Reading a minibinder's interface with a Luteibacter repeat protein

A tryptophan on a helix, with small, greasy and positively charged neighbours, is the landmark of this site. The target is a tetratricopeptide repeat-containing protein from an unclassified Luteibacter, possibly just one domain of it. Every structure and binding verdict here comes from computation rather than experiment.

Target sequence: MSTEPFVIDALRAISHDTIALVRLFEAGNYEDAAHCARRIVTLAHDARLMRVWSAAIVVQTTLARDDRAMPHPVDAGVVGLVEEVERASAALDSDSPGDDGPSPLHRESDLHITSF

Starting binder, 64 residues: SEEEDELLEEVGQLILALAEEPPAEGIRRARRILDRFGREIPNPFARWFVREARGALDAIARRL

A model of the two together, with the target as the first chain:
Amino acid sequence: MSTEPFVIDALRAISHDTIALVRLFEAGNYEDAAHCARRIVTLAHDARLMRVWSAAIVVQTTLARDDRAMPHPVDAGVVGLVEEVERASAALDSDSPGDDGPSPLHRESDLHITSF
Amino acid sequence: SEEEDELLEEVGQLILALAEEPPAEGIRRARRILDRFGREIPNPFARWFVREARGALDAIARRL
């Protein structure tokens, strides 16, 4: 089983643009952040990363509409996009047959009994 | 999943088209697909997307 090299390259480019988007958003440069989101829309659609693609569309649409940019709802959009990019990257890493790790946050799980 | 991807493609393409030239019928259709998506795909991403995309559609609708 092997991961498609084109998807790996697309995710690398998407990750780069996501980092740039976050920096520009934090600096209040919403126009340039929207341009980053547009690039992610194109890259993700070509790679068939549909959750990343749809999240990037929401971010692009909200940032491009800047009359009262409602930065708080855009914060949730940007966070959601970041989470989906991270999830897609993790899924590619887990595409290998050696997916066998124990809890990645065992120290936190050790102290937090979440259920019965 | 294939069903999730198909619904995402349909609503995502509508939102992209509406951002450039928003017709009222397209907005109503996109909202209907979003409602169906939220009912049929009950995962955390779907709940997030429905909420955020609805907000984006509301912003587009103000241009009418």

The binder meets the target with its first and third helices. Each mutant carries swaps in the binder and is compared with the best design so far, initially the starting sequence.

1. Q: Ile15 rests on target Ile57, and Phe45 lies against target Arg51 and Glu84. What does I15M/F45K do? A: Predicted binding is much weaker, and no reliable bound structure emerges. Lysine removes a flat ring and puts positive charge near an arginine, a plausible cause, though the methionine may share the blame.

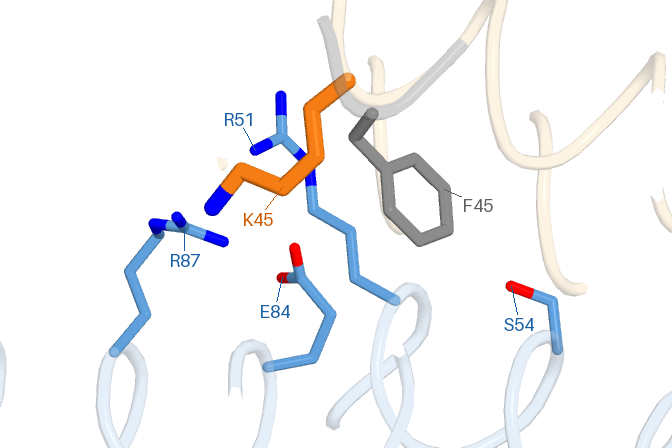
F45K laid onto the earlier design's pose near target Arg51, Ser54, Glu84 and Arg87, with the old side chain gray, the new one orange and target residues blue. These views use one predicted model apiece and draw its polar contacts as dashes; a bond that most other predictions lack is treated as absent in the text.

2. Q: Gly12 grazes target Trp53 and Ile57, and Leu16 leans on that same isoleucine. How does G12M/L16V fare? A: It is predicted to bind far worse, and its placement is uncertain. Methionine may not fit where glycine sat, or the shorter valine may fall short of Ile57.

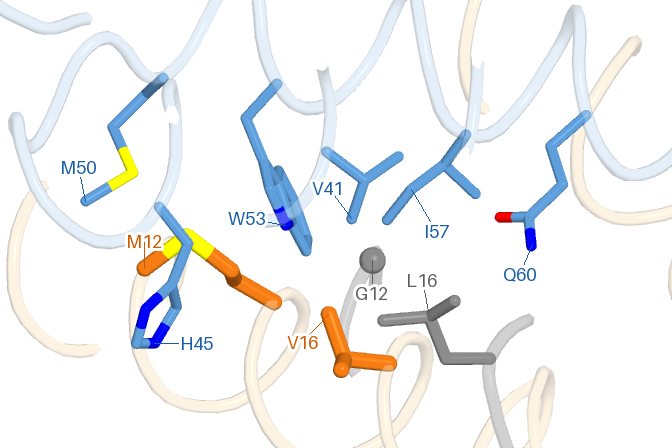
G12M/L16V with target residues including Trp53 and Ile57.

3. Q: Phe49 covers target Ser54 and Val58, while Ala59 just brushes target Arg65. What follows from F49T/A59W? A: The mutant scores far below the start, without a dependable pose. Threonine probably cannot cover what the ring did, but the bulky tryptophan is also a suspect.

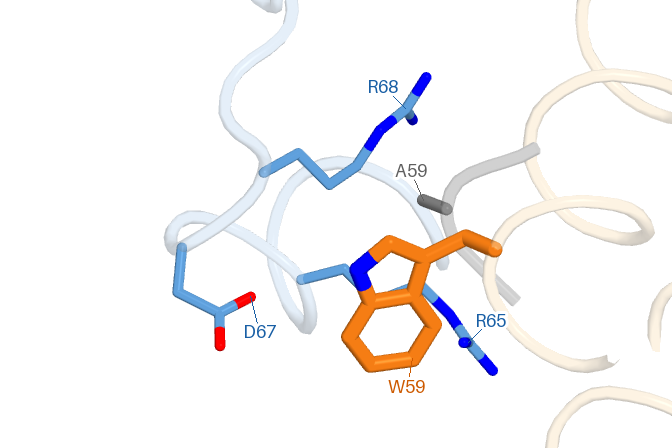
A59W near target Arg65, Asp67 and Arg68.

4. Q: Ala56 touches target Thr61 with its methyl group. What happens with A56G? A: Predicted binding is about the same, so alanine stays. Glycine makes no lasting contact, and Glu9 loses its salt bridge to target Arg48, while Leu16 reaches target Val41 and Trp48 reaches target Val58. These changes may roughly cancel.

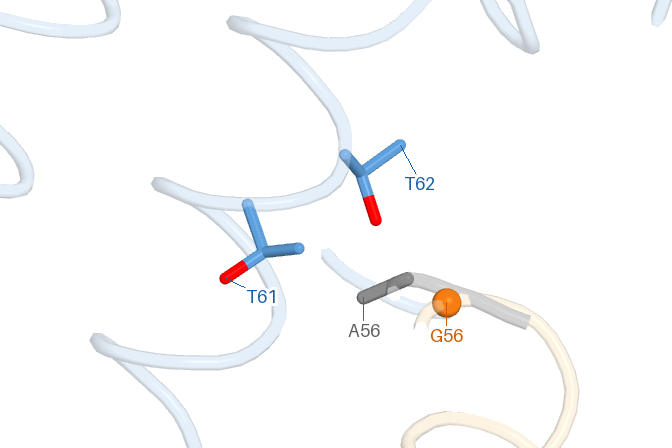
A56G beside target Thr61 and Thr62.

5. Q: Glu4, near the start of the first helix, forms a salt bridge with target Arg51. What about E4K? A: Predicted binding is much weaker, and the model cannot place the binder with confidence. This lone swap isolates the position. Reversing the charge presumably turns an attraction into a repulsion.

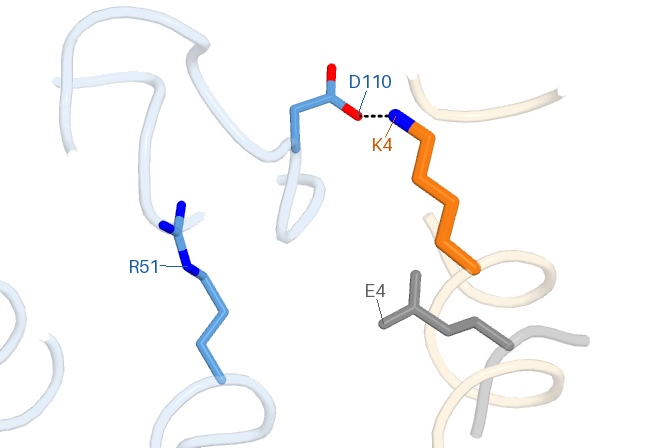
E4K with target Arg51 and Asp110.

6. Q: Glu9 hydrogen-bonds to target His45, touches target Met50 and pairs with target Arg48, while Phe45 sits against target Arg51 and Glu84. Where does E9H/F45M land? A: Far below the start in the predictions, with no trustworthy complex. Histidine lacks the negative charge and methionine lacks the ring, and either loss could matter.

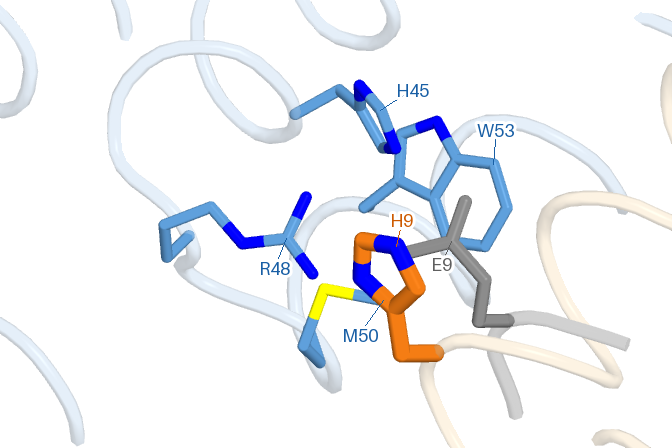
E9H laid onto the earlier design's pose, near target His45, Arg48, Met50 and Trp53.

7. Q: Phe45 meets target Arg51 and Glu84, and Ala53 only skims target Val58. What comes of F45Y/A53F? A: It is predicted to bind worse. Tyr45 keeps the ring's contacts and hydrogen-bonds to target Ser54 and the backbone of target Arg51 and Ala55. Phe53 presses on target Ile57, Val58 and Thr61. The added contacts do not explain the drop, though the new ring may crowd the interface.

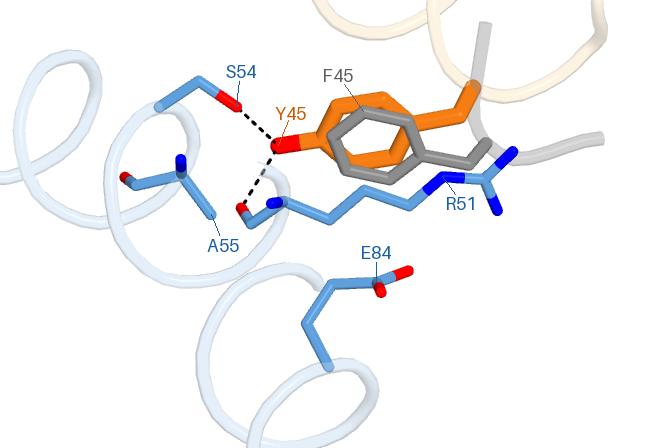
F45Y among target Arg51, Ser54, Ala55 and Glu84.

8. Q: Leu8 nestles against target Met50 and Arg51, and Arg63 sits near a like charge, target Arg65. How does L8T/R63K do? A: Predicted binding is far weaker, and the pose is unreliable. Lysine preserves the charge, so the likelier cause is threonine, which is shorter and more polar than leucine and less suited to a helix.

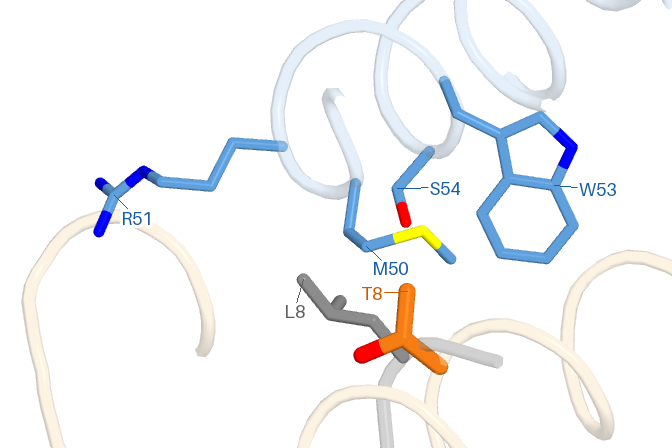
L8T with target Met50, Arg51, Trp53 and Ser54.

9. Q: Glu4 pairs with target Arg51, and Leu16 contacts target Ile57. What is the effect of E4Y/L16N? A: The mutant is predicted to bind much worse, with no convincing bound arrangement. It removes the acid and sets a polar amide beside a greasy side chain, and both changes could hurt.

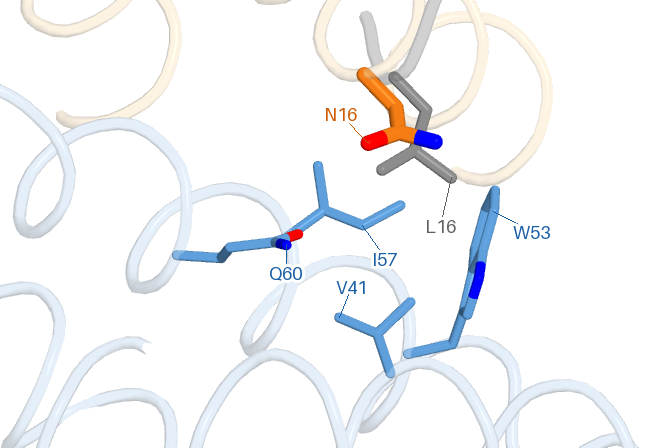
L16N near target Val41, Trp53, Ile57 and Gln60.

10. Q: Glu4 bridges to target Arg51, and Glu52 lies on target Val58. What does E4K/E52R bring? A: Predicted binding is weaker. Lys4 finds no stable partner, while Arg52 stays on Val58 and hydrogen-bonds to the backbone of target Pro73. The first helix also shifts its contacts, with Leu8 trading target Arg51 for Ser54. The drop is smaller than for E4K alone, so Arg52 may partly compensate.

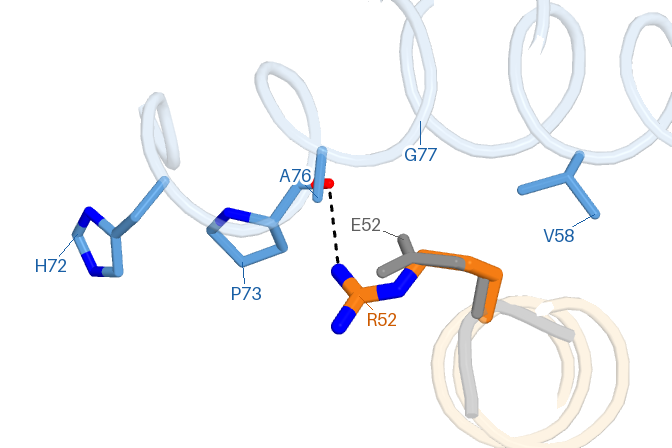
E52R with target residues including Val58 and Pro73.

11. Q: Gly38, in the second helix, has no regular contact with the target, and Ala56 touches target Thr61. How does G38E/A56I compare? A: It scores far above the start and becomes the best design so far. Ile56 spans target Val58 and Thr61, and Trp48 also reaches Val58, though Ile60 leaves Thr61. Isoleucine plausibly fills room that alanine left empty. Glu38 stays off the target but may steady its helix, so neither swap gets sole credit.

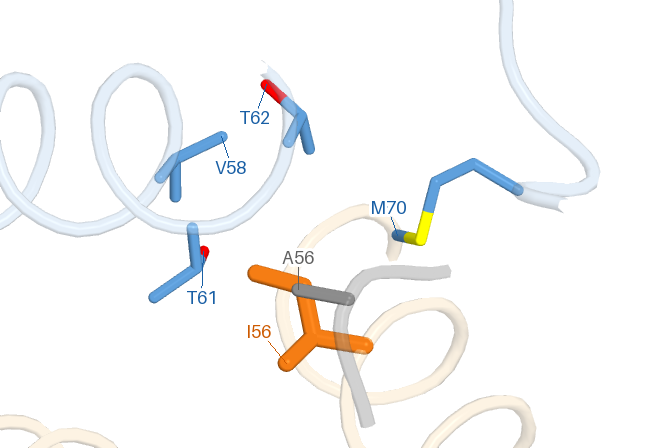
A56I with target Val58, Thr61, Thr62 and Met70.

12. Q: Asp5 touches target Met50, and Ala59 now touches target Met70. What happens with D5L/A59M? A: Predicted binding is much weaker. Leu5 still meets Met50 and Met59 lies on target Arg65, but both Glu4 and Leu8 lose hold of target Arg51. That loss may explain the result, although which swap causes it is unclear.

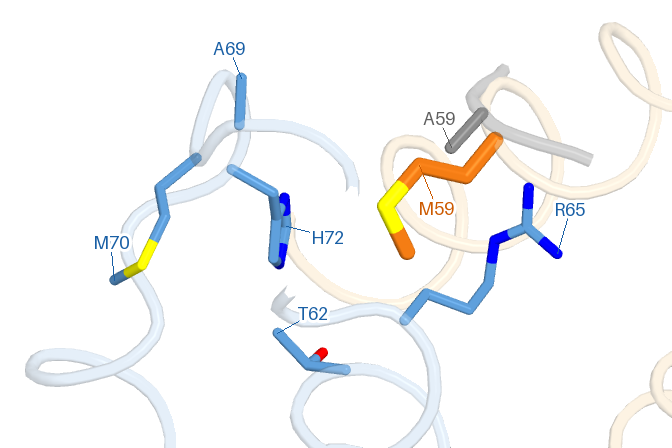
A59M near target residues including Arg65 and Met70.

13. Q: Leu8 contacts target Met50 and Arg51, and Phe45 contacts target Arg51 and Glu84. How does L8I/F45W turn out? A: It scores far below the best design so far and yields no credible pose. Both swaps stay hydrophobic, which points to shape: isoleucine branches closer to the backbone, and tryptophan needs more room.

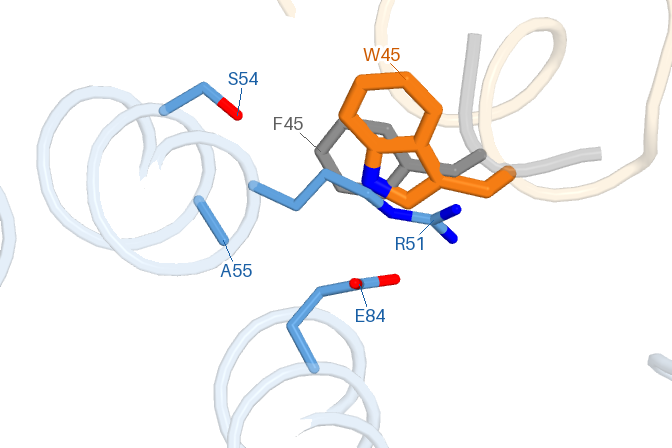
F45W with target Arg51, Ser54, Ala55 and Glu84.

14. Q: Phe37, in the second helix, keeps no contact with the target, and Glu52 rests on target Val58. What does F37M/E52Q do? A: Predicted binding is stronger, and both swaps are carried forward. Gln52 still rests on Val58 and Met37 stays off the target, so contacts offer no explanation. A neutral amide may suit the nonpolar valine better, or methionine may adjust the binder's own packing.

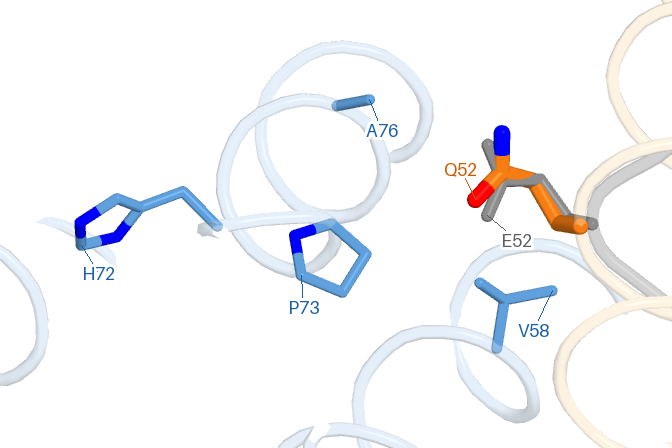
E52Q near target Val58, His72, Pro73 and Ala76.

15. Q: Pro23 sits in a binder loop away from the target. What follows from P23D? A: The mutant is predicted to bind better and becomes the best design so far. Asp23 touches nothing on the target either, but Glu9 regains packing against target His45. The effect is presumably indirect, perhaps through the loop's hold on the helices.

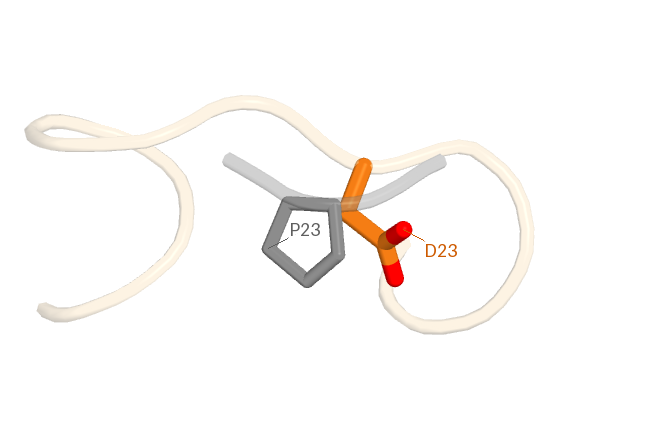
P23D, with no target residue close enough to be drawn.

16. Q: Glu4 pairs with target Arg51, and Ile56 covers target Val58 and Thr61. What about E4K/I56M? A: Predicted binding is weaker. Met56 keeps both partners, but Lys4 has none, Ile15 leaves target Ile57, and Arg62 approaches the like-charged target Arg65. New contacts from Leu8 and Gln13 evidently do not make up for this. The lost salt bridge is again the leading suspect.

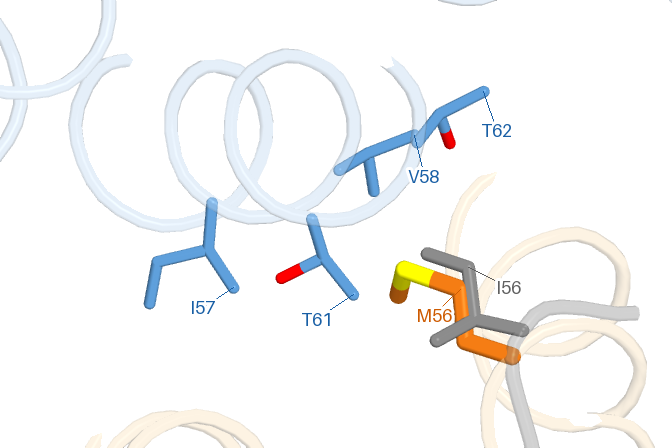
I56M with target Ile57, Val58, Thr61 and Thr62.

17. Q: Arg62, near the binder's end, now has no consistent contact with the target. How does R62E fare? A: It scores level with the best design so far and is not kept. Glu62 finds no partner either, which is probably why this charge reversal matters so little.

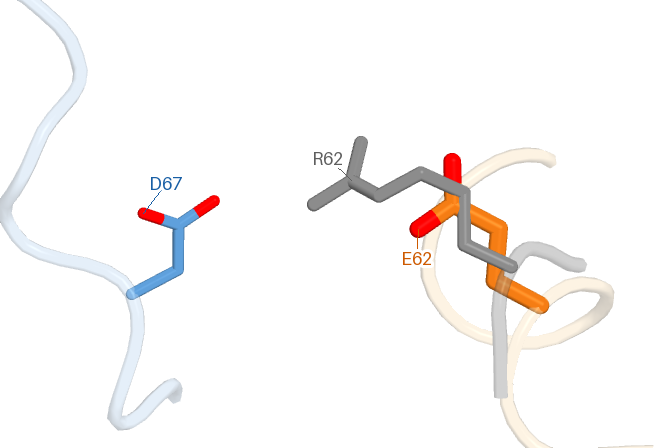
R62E near target Asp67.

18. Q: Phe45 lies against target Arg51 and Glu84, and Ile56 against target Val58 and Thr61. What comes of F45Y/I56M? A: Predicted binding is essentially unchanged, and neither swap is adopted. Both keep their partners, and tyrosine makes the same hydrogen bonds as in mutant 7, while Glu9 loses its packing on target His45. Both substitutes seem tolerable, which casts suspicion on A53F in mutant 7 and E4K in mutant 16.

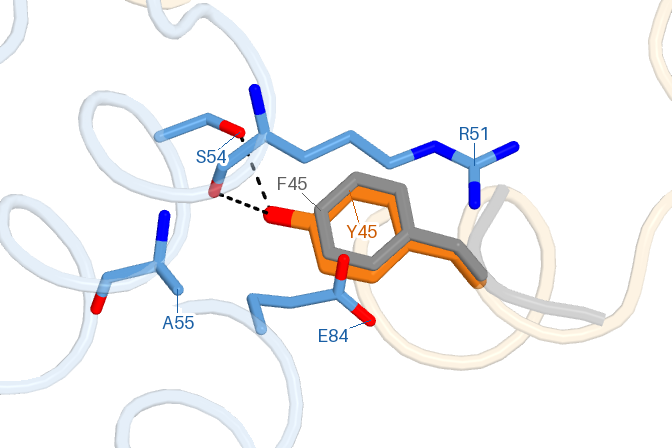
F45Y beside target Arg51, Ser54, Ala55 and Glu84.

19. Q: Gln13 touches target Trp53, and Trp48 spreads over target Ala55, Val58, Gly77 and Gly80. What is the effect of Q13E/W48R? A: It is predicted to bind about equally well and is not kept. Glu13 stays on Trp53, Arg48 trades the ring's packing for a salt bridge with target Glu83, and Glu9 loses its packing on target His45. The new charge pair may offset the lost nonpolar contact.

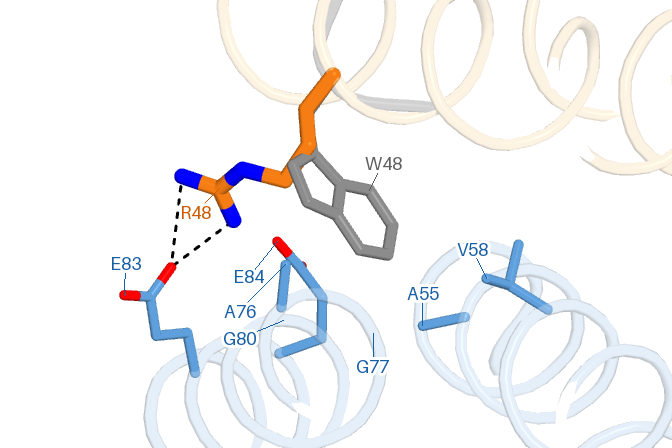
W48R with target residues including Ala55, Val58, Gly77, Gly80 and Glu83.

The best design overall is mutant 15, carrying P23D/F37M/G38E/E52Q/A56I. It is predicted to bind far better than the start, with a confidently modelled interface.

Final sequence: SEEEDELLEEVGQLILALAEEPDAEGIRRARRILDRMEREIPNPFARWFVRQARGILDAIARRL

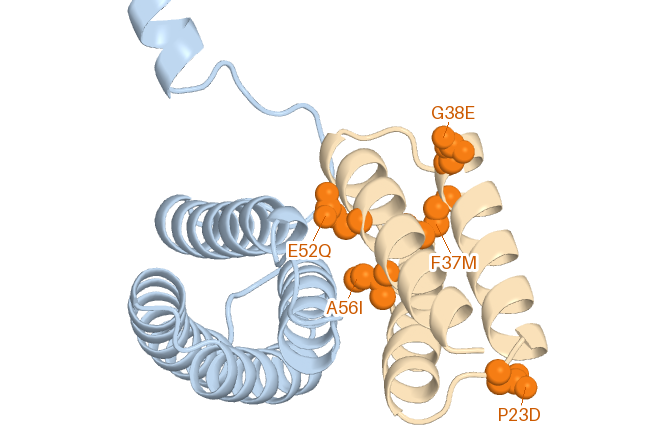
The final complex, with the target pale blue, the binder pale orange and side chains that differ from the start shown as orange spheres.

So what does this target want? Along the binder's first helix, the predictions favor an acid at position 4 for target Arg51, the best-isolated preference. They also favor keeping Asp5 and Leu8 on target Met50, Glu9 by target His45 and Arg48, and Ile15 and Leu16 on target Ile57, though these were changed only in pairs.

Along the third helix, they favor phenylalanine or tyrosine at 45, phenylalanine at 49, and a sizeable hydrophobic side chain, isoleucine or methionine, at 56 over target Val58 and Thr61. Glutamine at 52 accompanies a predicted gain, and position 48 appears to accept either tryptophan packing or an arginine salt bridge. Away from the interface, they favor aspartate at 23 and, less certainly, Met37 and Glu38.

The predictions argue against lysine at 4 and, with the caution due to paired swaps, against smaller or reshaped side chains at 8, 16 and 49, lysine, methionine or tryptophan at 45, and added bulk at 12, 53 and 59.